Reshaping a nanobody against a DinB family protein

A tryptophan sits in a loop of the target, a DinB family protein from Acidobacteriota, just after a run of acidic residues. The starting nanobody rests against it and reaches across the neighboring helices.

Target sequence: MAADYFVCRLSAEILAAVGDRYSSAMNKTLRRLDSIHSKLVDTITPIEDSLFSRSPADEEWSIAEIVHHLYLVEERVIKELETELAKPPRSISFLRKFIPTSIVASRLLRVKAPKGVNPLNPPARAEIIANYAAVRLRLKELCSTHGGNRLKKVIFKHPFLGQIDGTATISFIGYHELRHYKQIREVIKKLGM

Starting nanobody: QVQLQESGGGLVQAGGSLRLSCAASGRGSRNANMGWFRQAPGKEREFVAAVSWAGGSTYNADSVKGRFTISRDNAKNTVSLQMNSLKPEDTAVYYCAADYGFFMREEDFAYWGQGTQVTVSS

Predicted complex (target, then binder):
């Protein structure tokens, strides 16, 4: 079962989370993310530097590129959360009702950096690992500062789920990490480790 | 950089079928989510279908559900769009697109092909 399958399943989890206790649900989400992060770090820690940077094929990422990509994605999500937190709180159904098609299709906010998560030319291993750890601390600080109630009123557009809130978006970081953790294990196998 | 090359467009009668193909190349191209978008004359570009980089999850726009199937062959590094039961409303330039994001929003797709024309005659 692929991590992307969880994206569709997450729509049901988003709806159920509306009724959950906010601090309890957010803490559970953050603990799950940390569990995934720790498992991933434990898996890559013993890998030799030369293998850490080695691609199994020209069209595939090395472990260095995968971990750098995880950092870039989480950083991008934090940035988008911060941007939306500067706006008035919104609800899922209200936002979709009032957005005209031309505004949605126009790249109206121009805050997009589509190539910002491409891990081309990753930094040295020590910096990759430090960045990946530091970005998680930034996410936790953002969650602590704003709280689950406020994050539920941040809305993102998803091509298949319509609109998703900020707490579900944070859960997506975890599913994205799980898929890449599986990928890292496949790369390890391909490189004969 | 990821490079995308579409093929398979053409003229077809309503009710017919076409299969579009998109070949991907370049560093990290197997890690990119891939999708198809289309633009009819005088209309805004719209999402058609997408498939995750792992190939397990596929997504279709409501207007093409049940008629179009996206699939991915990682060994050949290609994405295909099987288009069945074609209607004149499906007439458009079809674009292959790719990105490394996890939301697969149109604004997140950074790499685009040149497009291939699909024309459905009534």
């Amino acid at each position: 079962m692929a991590a992307d399958y969880f994206v569709c399943r997450l729509s049901a989890e988003i709806l159920a989370a509306v009724g959950d206790r906010y601090s309890s649900a957010m803490n559970k989400t953050l603990r799950r993310l940390d569990s995934i992060h720790s498992k991933l770090v434990d898996t890559i820690t013993p890998i030799e530097d030369s293998l850490f940077s080695r691609s199994p094929a020209d069209e595939e990422w090395s472990i260095a590129e995968i971990v750098h990509h995880l950092y870039l994605v989480e950083e991008r999500v934090i940035k988008e959360l911060e941007t939306e937190l500067a706006k008035p709180p919104r609800s899922i159904s209200f936002l979709r009702k009032f957005i005209p098609t031309s505004i949605v299709a126009s790249r109206l906010l121009r805050v997009k950096a589509p190539k910002g998560v491409n891990p081309l030319n990753p930094p040295a291993r020590a910096e990759i690992i430090a960045n990946y750890a530091a970005v998680r601390l930034r996410l936790k600080e953002l969650c602590s500062t704003h709280g689950g109630n406020r994050l539920k009123k941040v809305i993102f557009k998803h091509p298949f789920l319509g609109q998703i809130d900020g707490t579900a978006t944070i859960s997506f970081i975890g599913y994205h990490e799980l898929r890449h953790y599986k990928q890292i294990r496949e790369v390890i196998k391909k490189l004969g480790m | 950089q990821v490079q995308l090359q579409e093929s398979g467009g053409g003229l077809v009668q309503a009710g017919g079928s076409l299969r579009l193909s998109c070949a991907a190349s370049g560093r990290g191209s197997r890690n990119a989510n891939m999708g198809w978008f289309r633009q009819a004359p005088g209309k805004e570009r719209e999402f058609v279908a997408a498939v995750s980089w792992a190939g397990g999850s596929t997504y279709n726009a409501d207007s093409v559900k049940g008629r179009f199937t996206i699939s991915r062959d990682n060994a050949k590094n290609t994405v295909s769009l099987q288009m069945n039961s074609l209607k004149p409303e499906d007439t458009a330039v079809y674009y292959c697109a790719a990105d490394y994001g996890f939301f697969m929003r149109e604004e997140d797709f950074a790499y685009w092909g040149q497009g291939t024309q699909v024309t459905v005659s009534s």

Structures and binding outcomes here are in silico predictions, not measurements. Numbering is sequential along each chain, with no antibody scheme. Each variant changes the template, the best nanobody so far, and replaces it only if predicted to bind better.

For the N31K/S52G/F103L variant, the predicted strength of binding shrinks sharply. In the template, N31 of CDR1 hydrogen-bonds to the backbone of that tryptophan, W61, F103 of CDR3 lies against the target's H158, I164, T169 and F172, and S52 of CDR2 has no steady partner. The variant cannot be placed reliably, so the cause stays open.

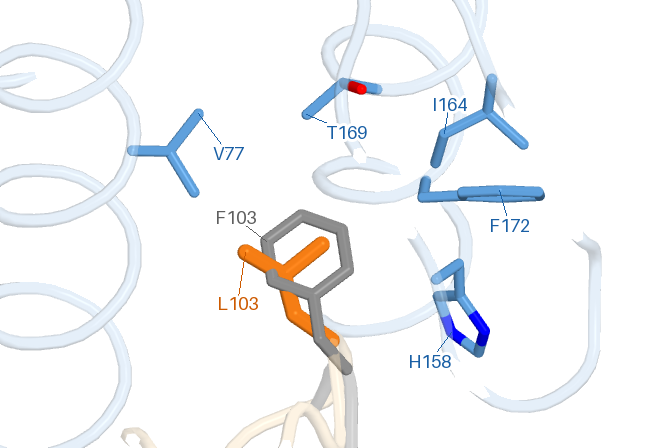
F103L beside target H158, I164, T169 and F172, with the old side chain gray, the new one orange and target residues blue. Each close-up shows one of several predicted models, with close polar atoms joined by dashes; some don't hold up in repeat predictions, and the text doesn't count them.

The W53T/F102G/Y111Q variant is expected to bind less tightly than the template. W53 in CDR2 covers the target's R179, H180 and Q183. In CDR3, F102 covers target V73, V77, F172 and H176, and Y111 hydrogen-bonds to target N118. None of the smaller replacements holds a contact and the pose shifts, suggesting that some of this aromatic bulk is needed.

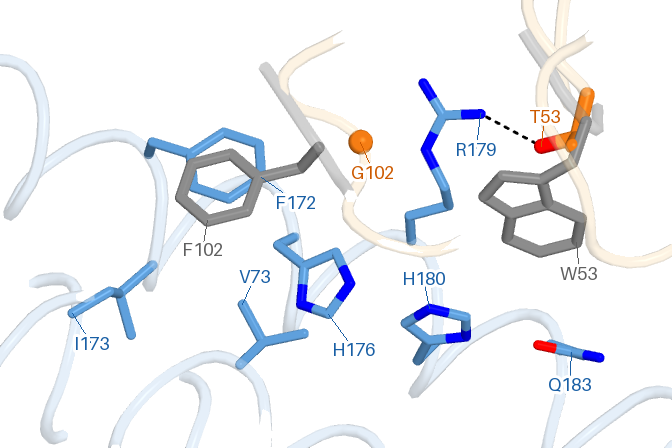
F102G and W53T near target V73, F172, H176, R179, H180 and Q183.

Per the model, S29R probably lowers affinity. This CDR1 position keeps its backbone bond to target E59, and the arginine adds salt bridges to D58 and E59. The binder's R30, however, now lies near target K190. That repulsion may contribute, and exposed salt bridges often gain little because water competes for the charges.

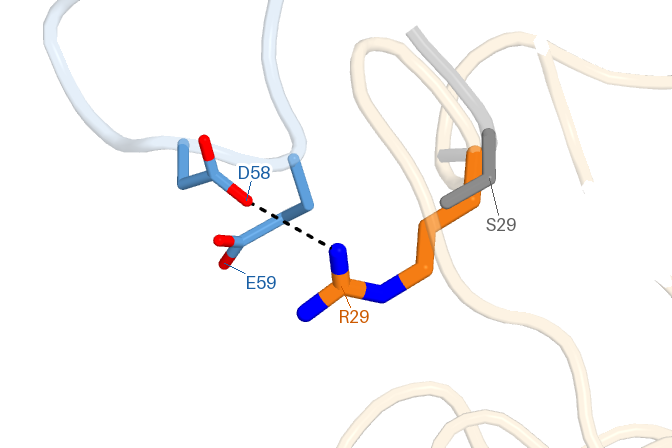
S29R beside target D58 and E59.

For the R30L/Y111W variant, computed binding grows stronger. L30 gives up a salt bridge to target E60 but still packs against E59 and E60, while W111 only grazes N118. The binder's R27 gains hydrogen bonds to the backbone of target D58 and E60, so CDR1 may be better seated. Both changes enter the template, with neither credited alone.

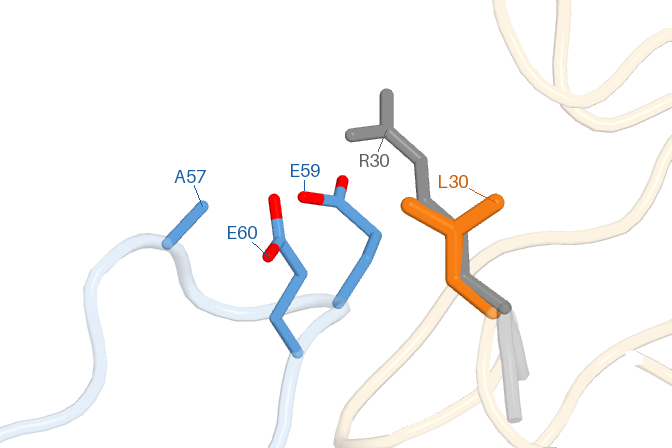
R30L beside target A57, E59 and E60.

The R27H/Y59M variant is predicted to bind about as well as the template, which stays. Histidine loses arginine's bonds to target S55 and E60 and trades the E65 salt bridge for a hydrogen bond, but still reaches the D58 backbone and packs on E65. In CDR2, methionine takes over tyrosine's contact with target F160.

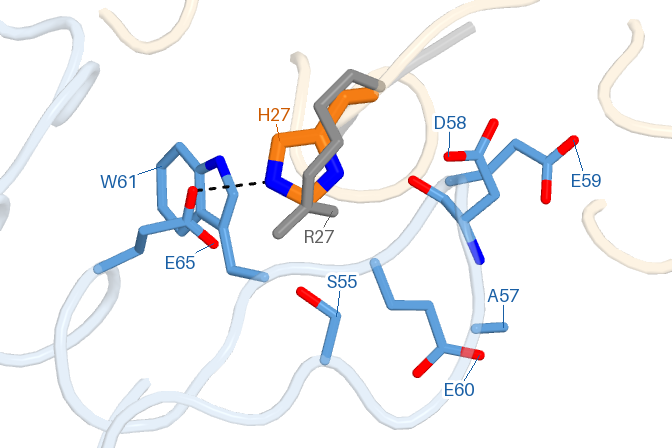
R27H among target S55, D58, E60 and E65.

Per the model, L30R/S52A/Y100W probably leaves affinity about the same, and it is not kept. R30 restores the salt bridge to target E60, and A52 loses serine's faint touch on R179. In CDR3, W100 retains tyrosine's packing against target W61, N118 and P119 and extends to L120, so another aromatic ring seems acceptable there.

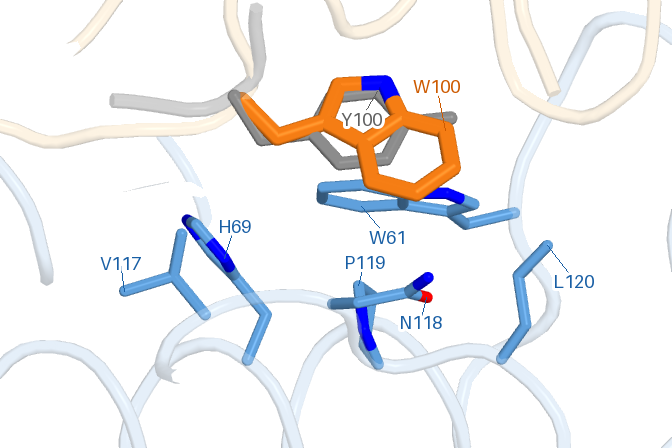
Y100W beside target W61, N118, P119 and L120.

For the R27Q variant, predicted binding weakens greatly. Arginine ties together the target's S55, the backbone of D58 and E60, and the charge of E65, whereas glutamine keeps only a hydrogen bond to E65. Since histidine is tolerated in an earlier variant, the loss of this wider grip on the loop may matter more than charge alone.

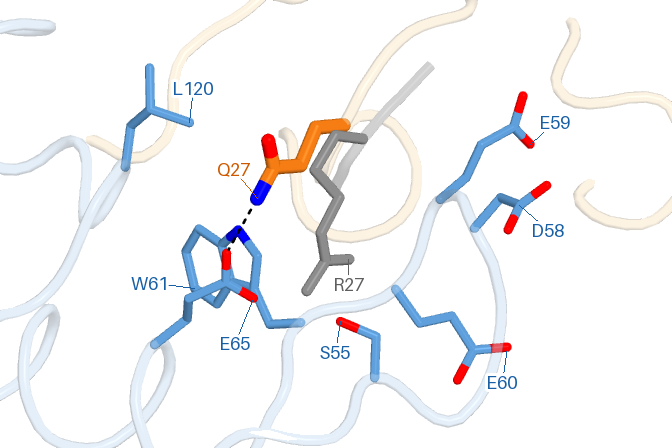
R27Q among target S55, D58, E60 and E65.

The G55F variant is expected to bind more tightly than the template. Glycine at this CDR2 position has no steady contact, but phenylalanine settles against the target's helical F172 and Y175. Burying these aromatic surfaces plausibly explains the gain, and F55 joins the template.

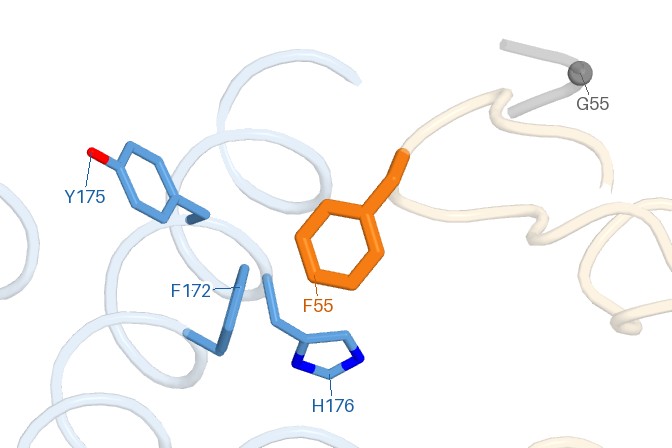
G55F beside target F172, Y175 and H176, with the old binder laid onto the new pose.

Per the model, Y100N probably reduces affinity. The small polar side chain still meets target W61 but loses N118 and P119, and CDR1 loses backbone bonds to target D58 and E59. A large ring here may both fill space and brace the neighboring binder loop.

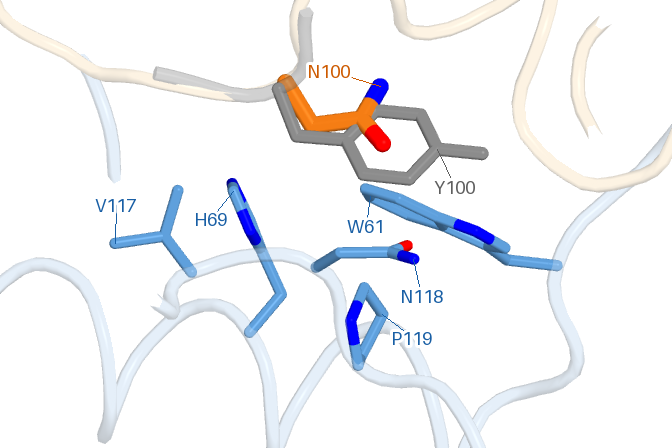
Y100N beside target W61, N118 and P119.

For the A54L/S57I variant, the computed strength of binding falls. In CDR2, L54 adds contact with target H176 and a backbone hydrogen bond to R179, while position 57 remains without a partner. Yet the binder's F55 leaves target Y175 and CDR1 loses backbone bonds, so the added bulk may displace more useful contacts.

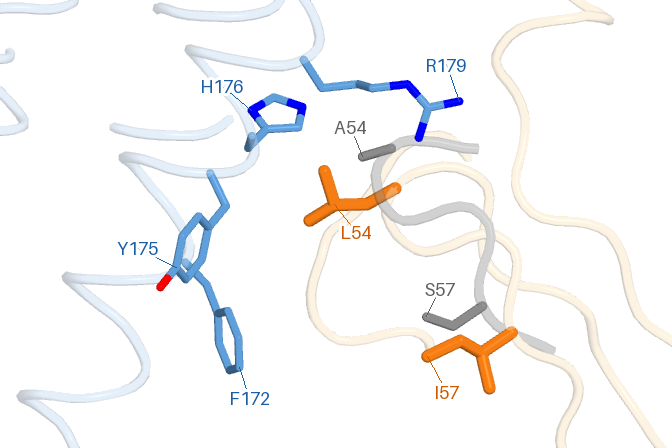
A54L and S57I near target F172, Y175, H176 and R179.

The D108Y variant is predicted to bind far less tightly than the template. This CDR3 aspartate forms a salt bridge with R76 on a target helix. Tyrosine packs against target A113 and P114 instead, which apparently cannot make up for the lost charge pair.

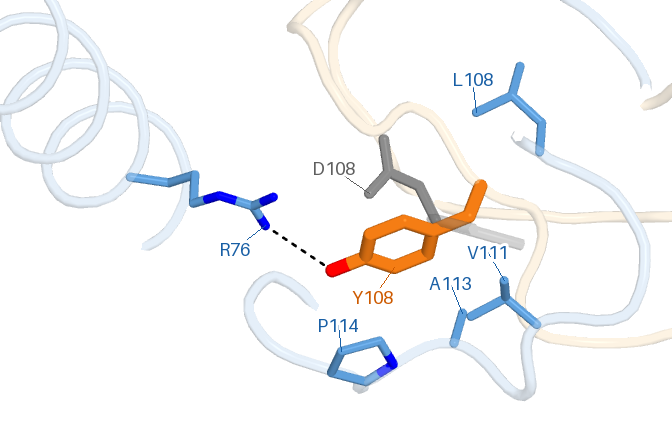
D108Y near target R76, A113 and P114.

Per the model, S52M/Y59G/W111H probably boosts affinity. Where serine has no steady contact, M52 reaches target F160 and F172, while G59 largely gives up tyrosine's hold on F160. H111 restores a hydrogen bond to target N118, and the binder's F102 gains packing and a backbone bond with H158, although CDR1 loses some backbone bonds. Methionine may fill the space between the aromatics well, but no change is tested alone. All three are carried forward.

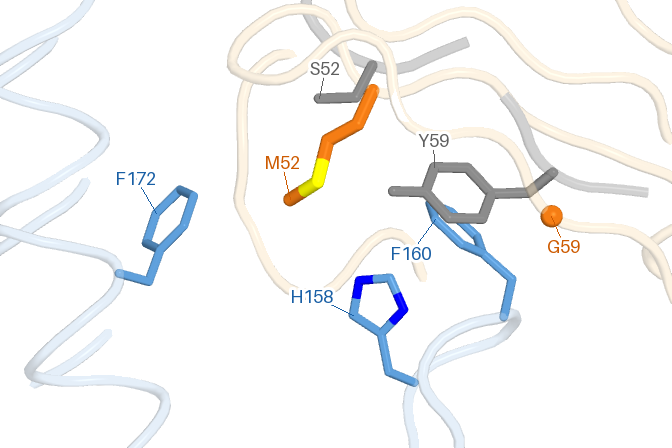
S52M and Y59G near target H158, F160 and F172.

For the F55G variant, modelled binding weakens. Removing the ring forfeits packing against target F172 and Y175, and the binder's H111 also loses its bond to N118. The reversal supports the value of F55, even with M52 also touching F172.

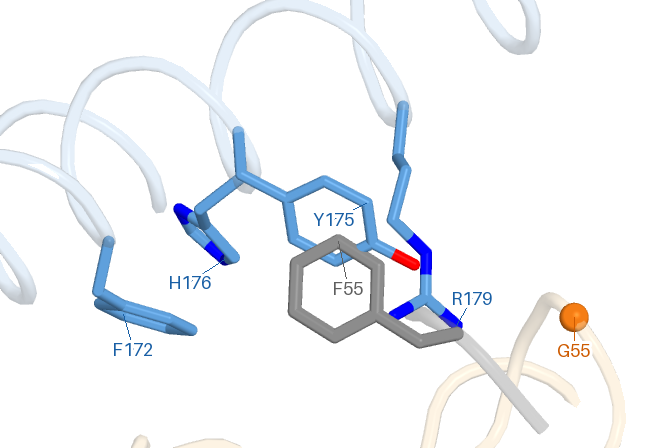
F55G beside target F172, Y175 and R179.

The G28D variant is expected to bind much less tightly than the template. Aspartate keeps this CDR1 position's backbone bond to target E59 and adds contacts with W61 and N118, so the contacts do not explain the drop. The binder loop may need glycine's flexibility, or an acid may sit poorly beside the target's acidic loop.

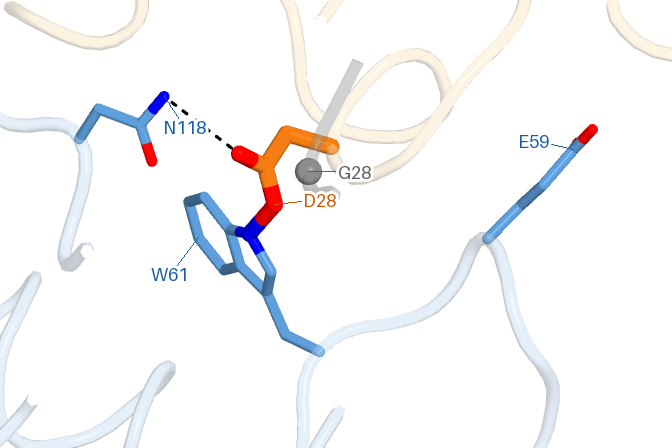
G28D beside target E59, W61 and N118.

Per the model, N31Y/R105Q probably lowers affinity. Y31 keeps asparagine's contacts with target W61 and Q183 and adds packing on E60. In CDR3, Q105 escapes the like charge of target R76 and bonds to the K157 backbone, but surrenders a salt bridge to E80. That loss, or crowding by tyrosine, could be responsible.

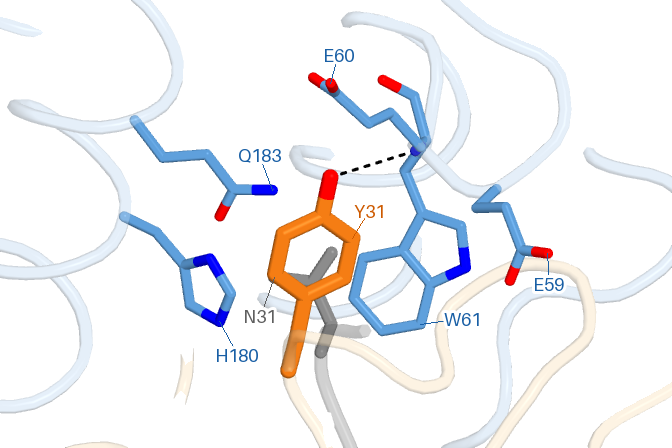
N31Y beside target E60, W61 and Q183.

For the S29T/N31I/F103L variant, predicted binding drops steeply. T29 loses a marginal contact with target E59, and I31 cannot form asparagine's hydrogen bond to Q183. F103 now lies against target V77, E80 and F156, and leucine misses V77. Both variants containing F103L fare badly, but both also change N31, so the effects cannot be separated.

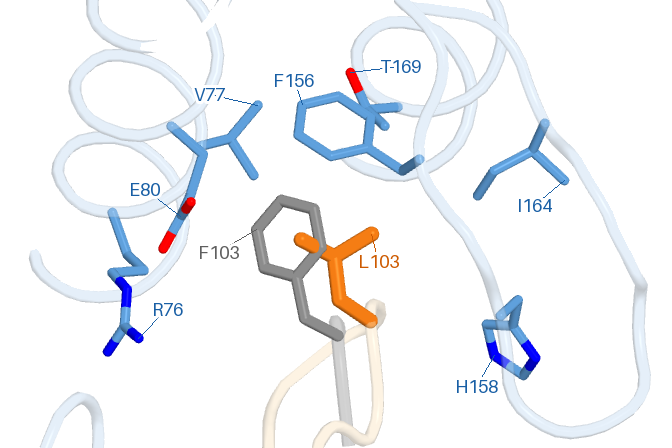
F103L beside target V77, E80 and F156.

The S57G/F102H/D108N variant is predicted to bind far less tightly than the template. F102 nests among the target's H158, L161, I164, T169 and F172, whereas the more polar histidine touches only F172 and H176. Neutral N108 loses the salt bridge to target R76, position 57 remains marginal, and the pose shifts. Either CDR3 loss could account for the result.

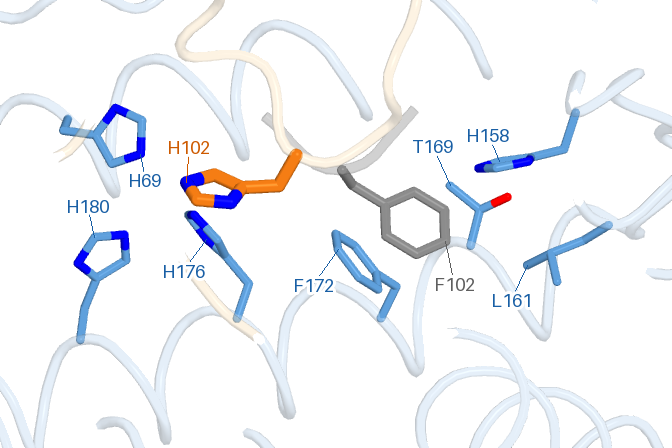
F102H near target H158, L161, T169, F172 and H176.

The best design is therefore the S52M/Y59G/W111H variant. Relative to the start it carries R30L/S52M/G55F/Y59G/Y111H, and it is predicted to bind far better, with a confidently modelled interface.

Final nanobody: QVQLQESGGGLVQAGGSLRLSCAASGRGSLNANMGWFRQAPGKEREFVAAVMWAFGSTGNADSVKGRFTISRDNAKNTVSLQMNSLKPEDTAVYYCAADYGFFMREEDFAHWGQGTQVTVSS

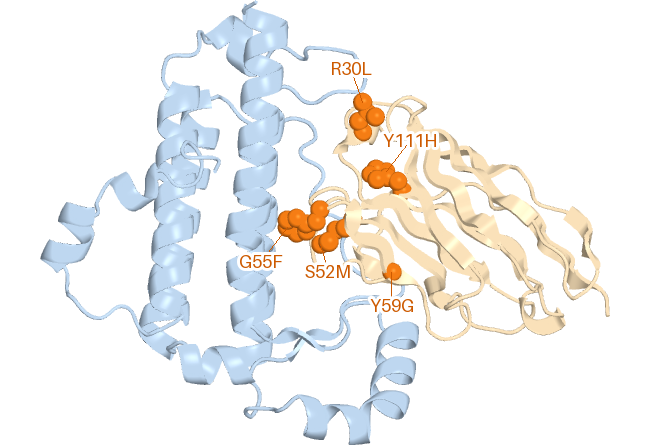
The whole final complex, with the target pale blue, the binder pale orange and side chains that differ from the start as orange spheres.

Against this target, the predictions favor hydrophobic cover around F160, F172 and Y175, supplied by the binder's F55, M52 and F102. They also favor a large aromatic at binder position 100 against target W61 and N118, and an acid at 108 facing R76. At the target's acidic loop, they favor a side chain at 27 that bonds to both E65 and the loop backbone, as arginine does, followed by glycine at 28. The binder's N31, W53, F103, R105 and H111 also carry contacts and seem worth keeping, though they are tested only in combination.

The predictions disfavor shrinking the contacting rings at binder positions 55, 100 and 102, removing the charge at 108, and adding an acid at 28 or an arginine at 29. Extra contacts alone are a poor guide, since several variants gain them and still lose predicted affinity.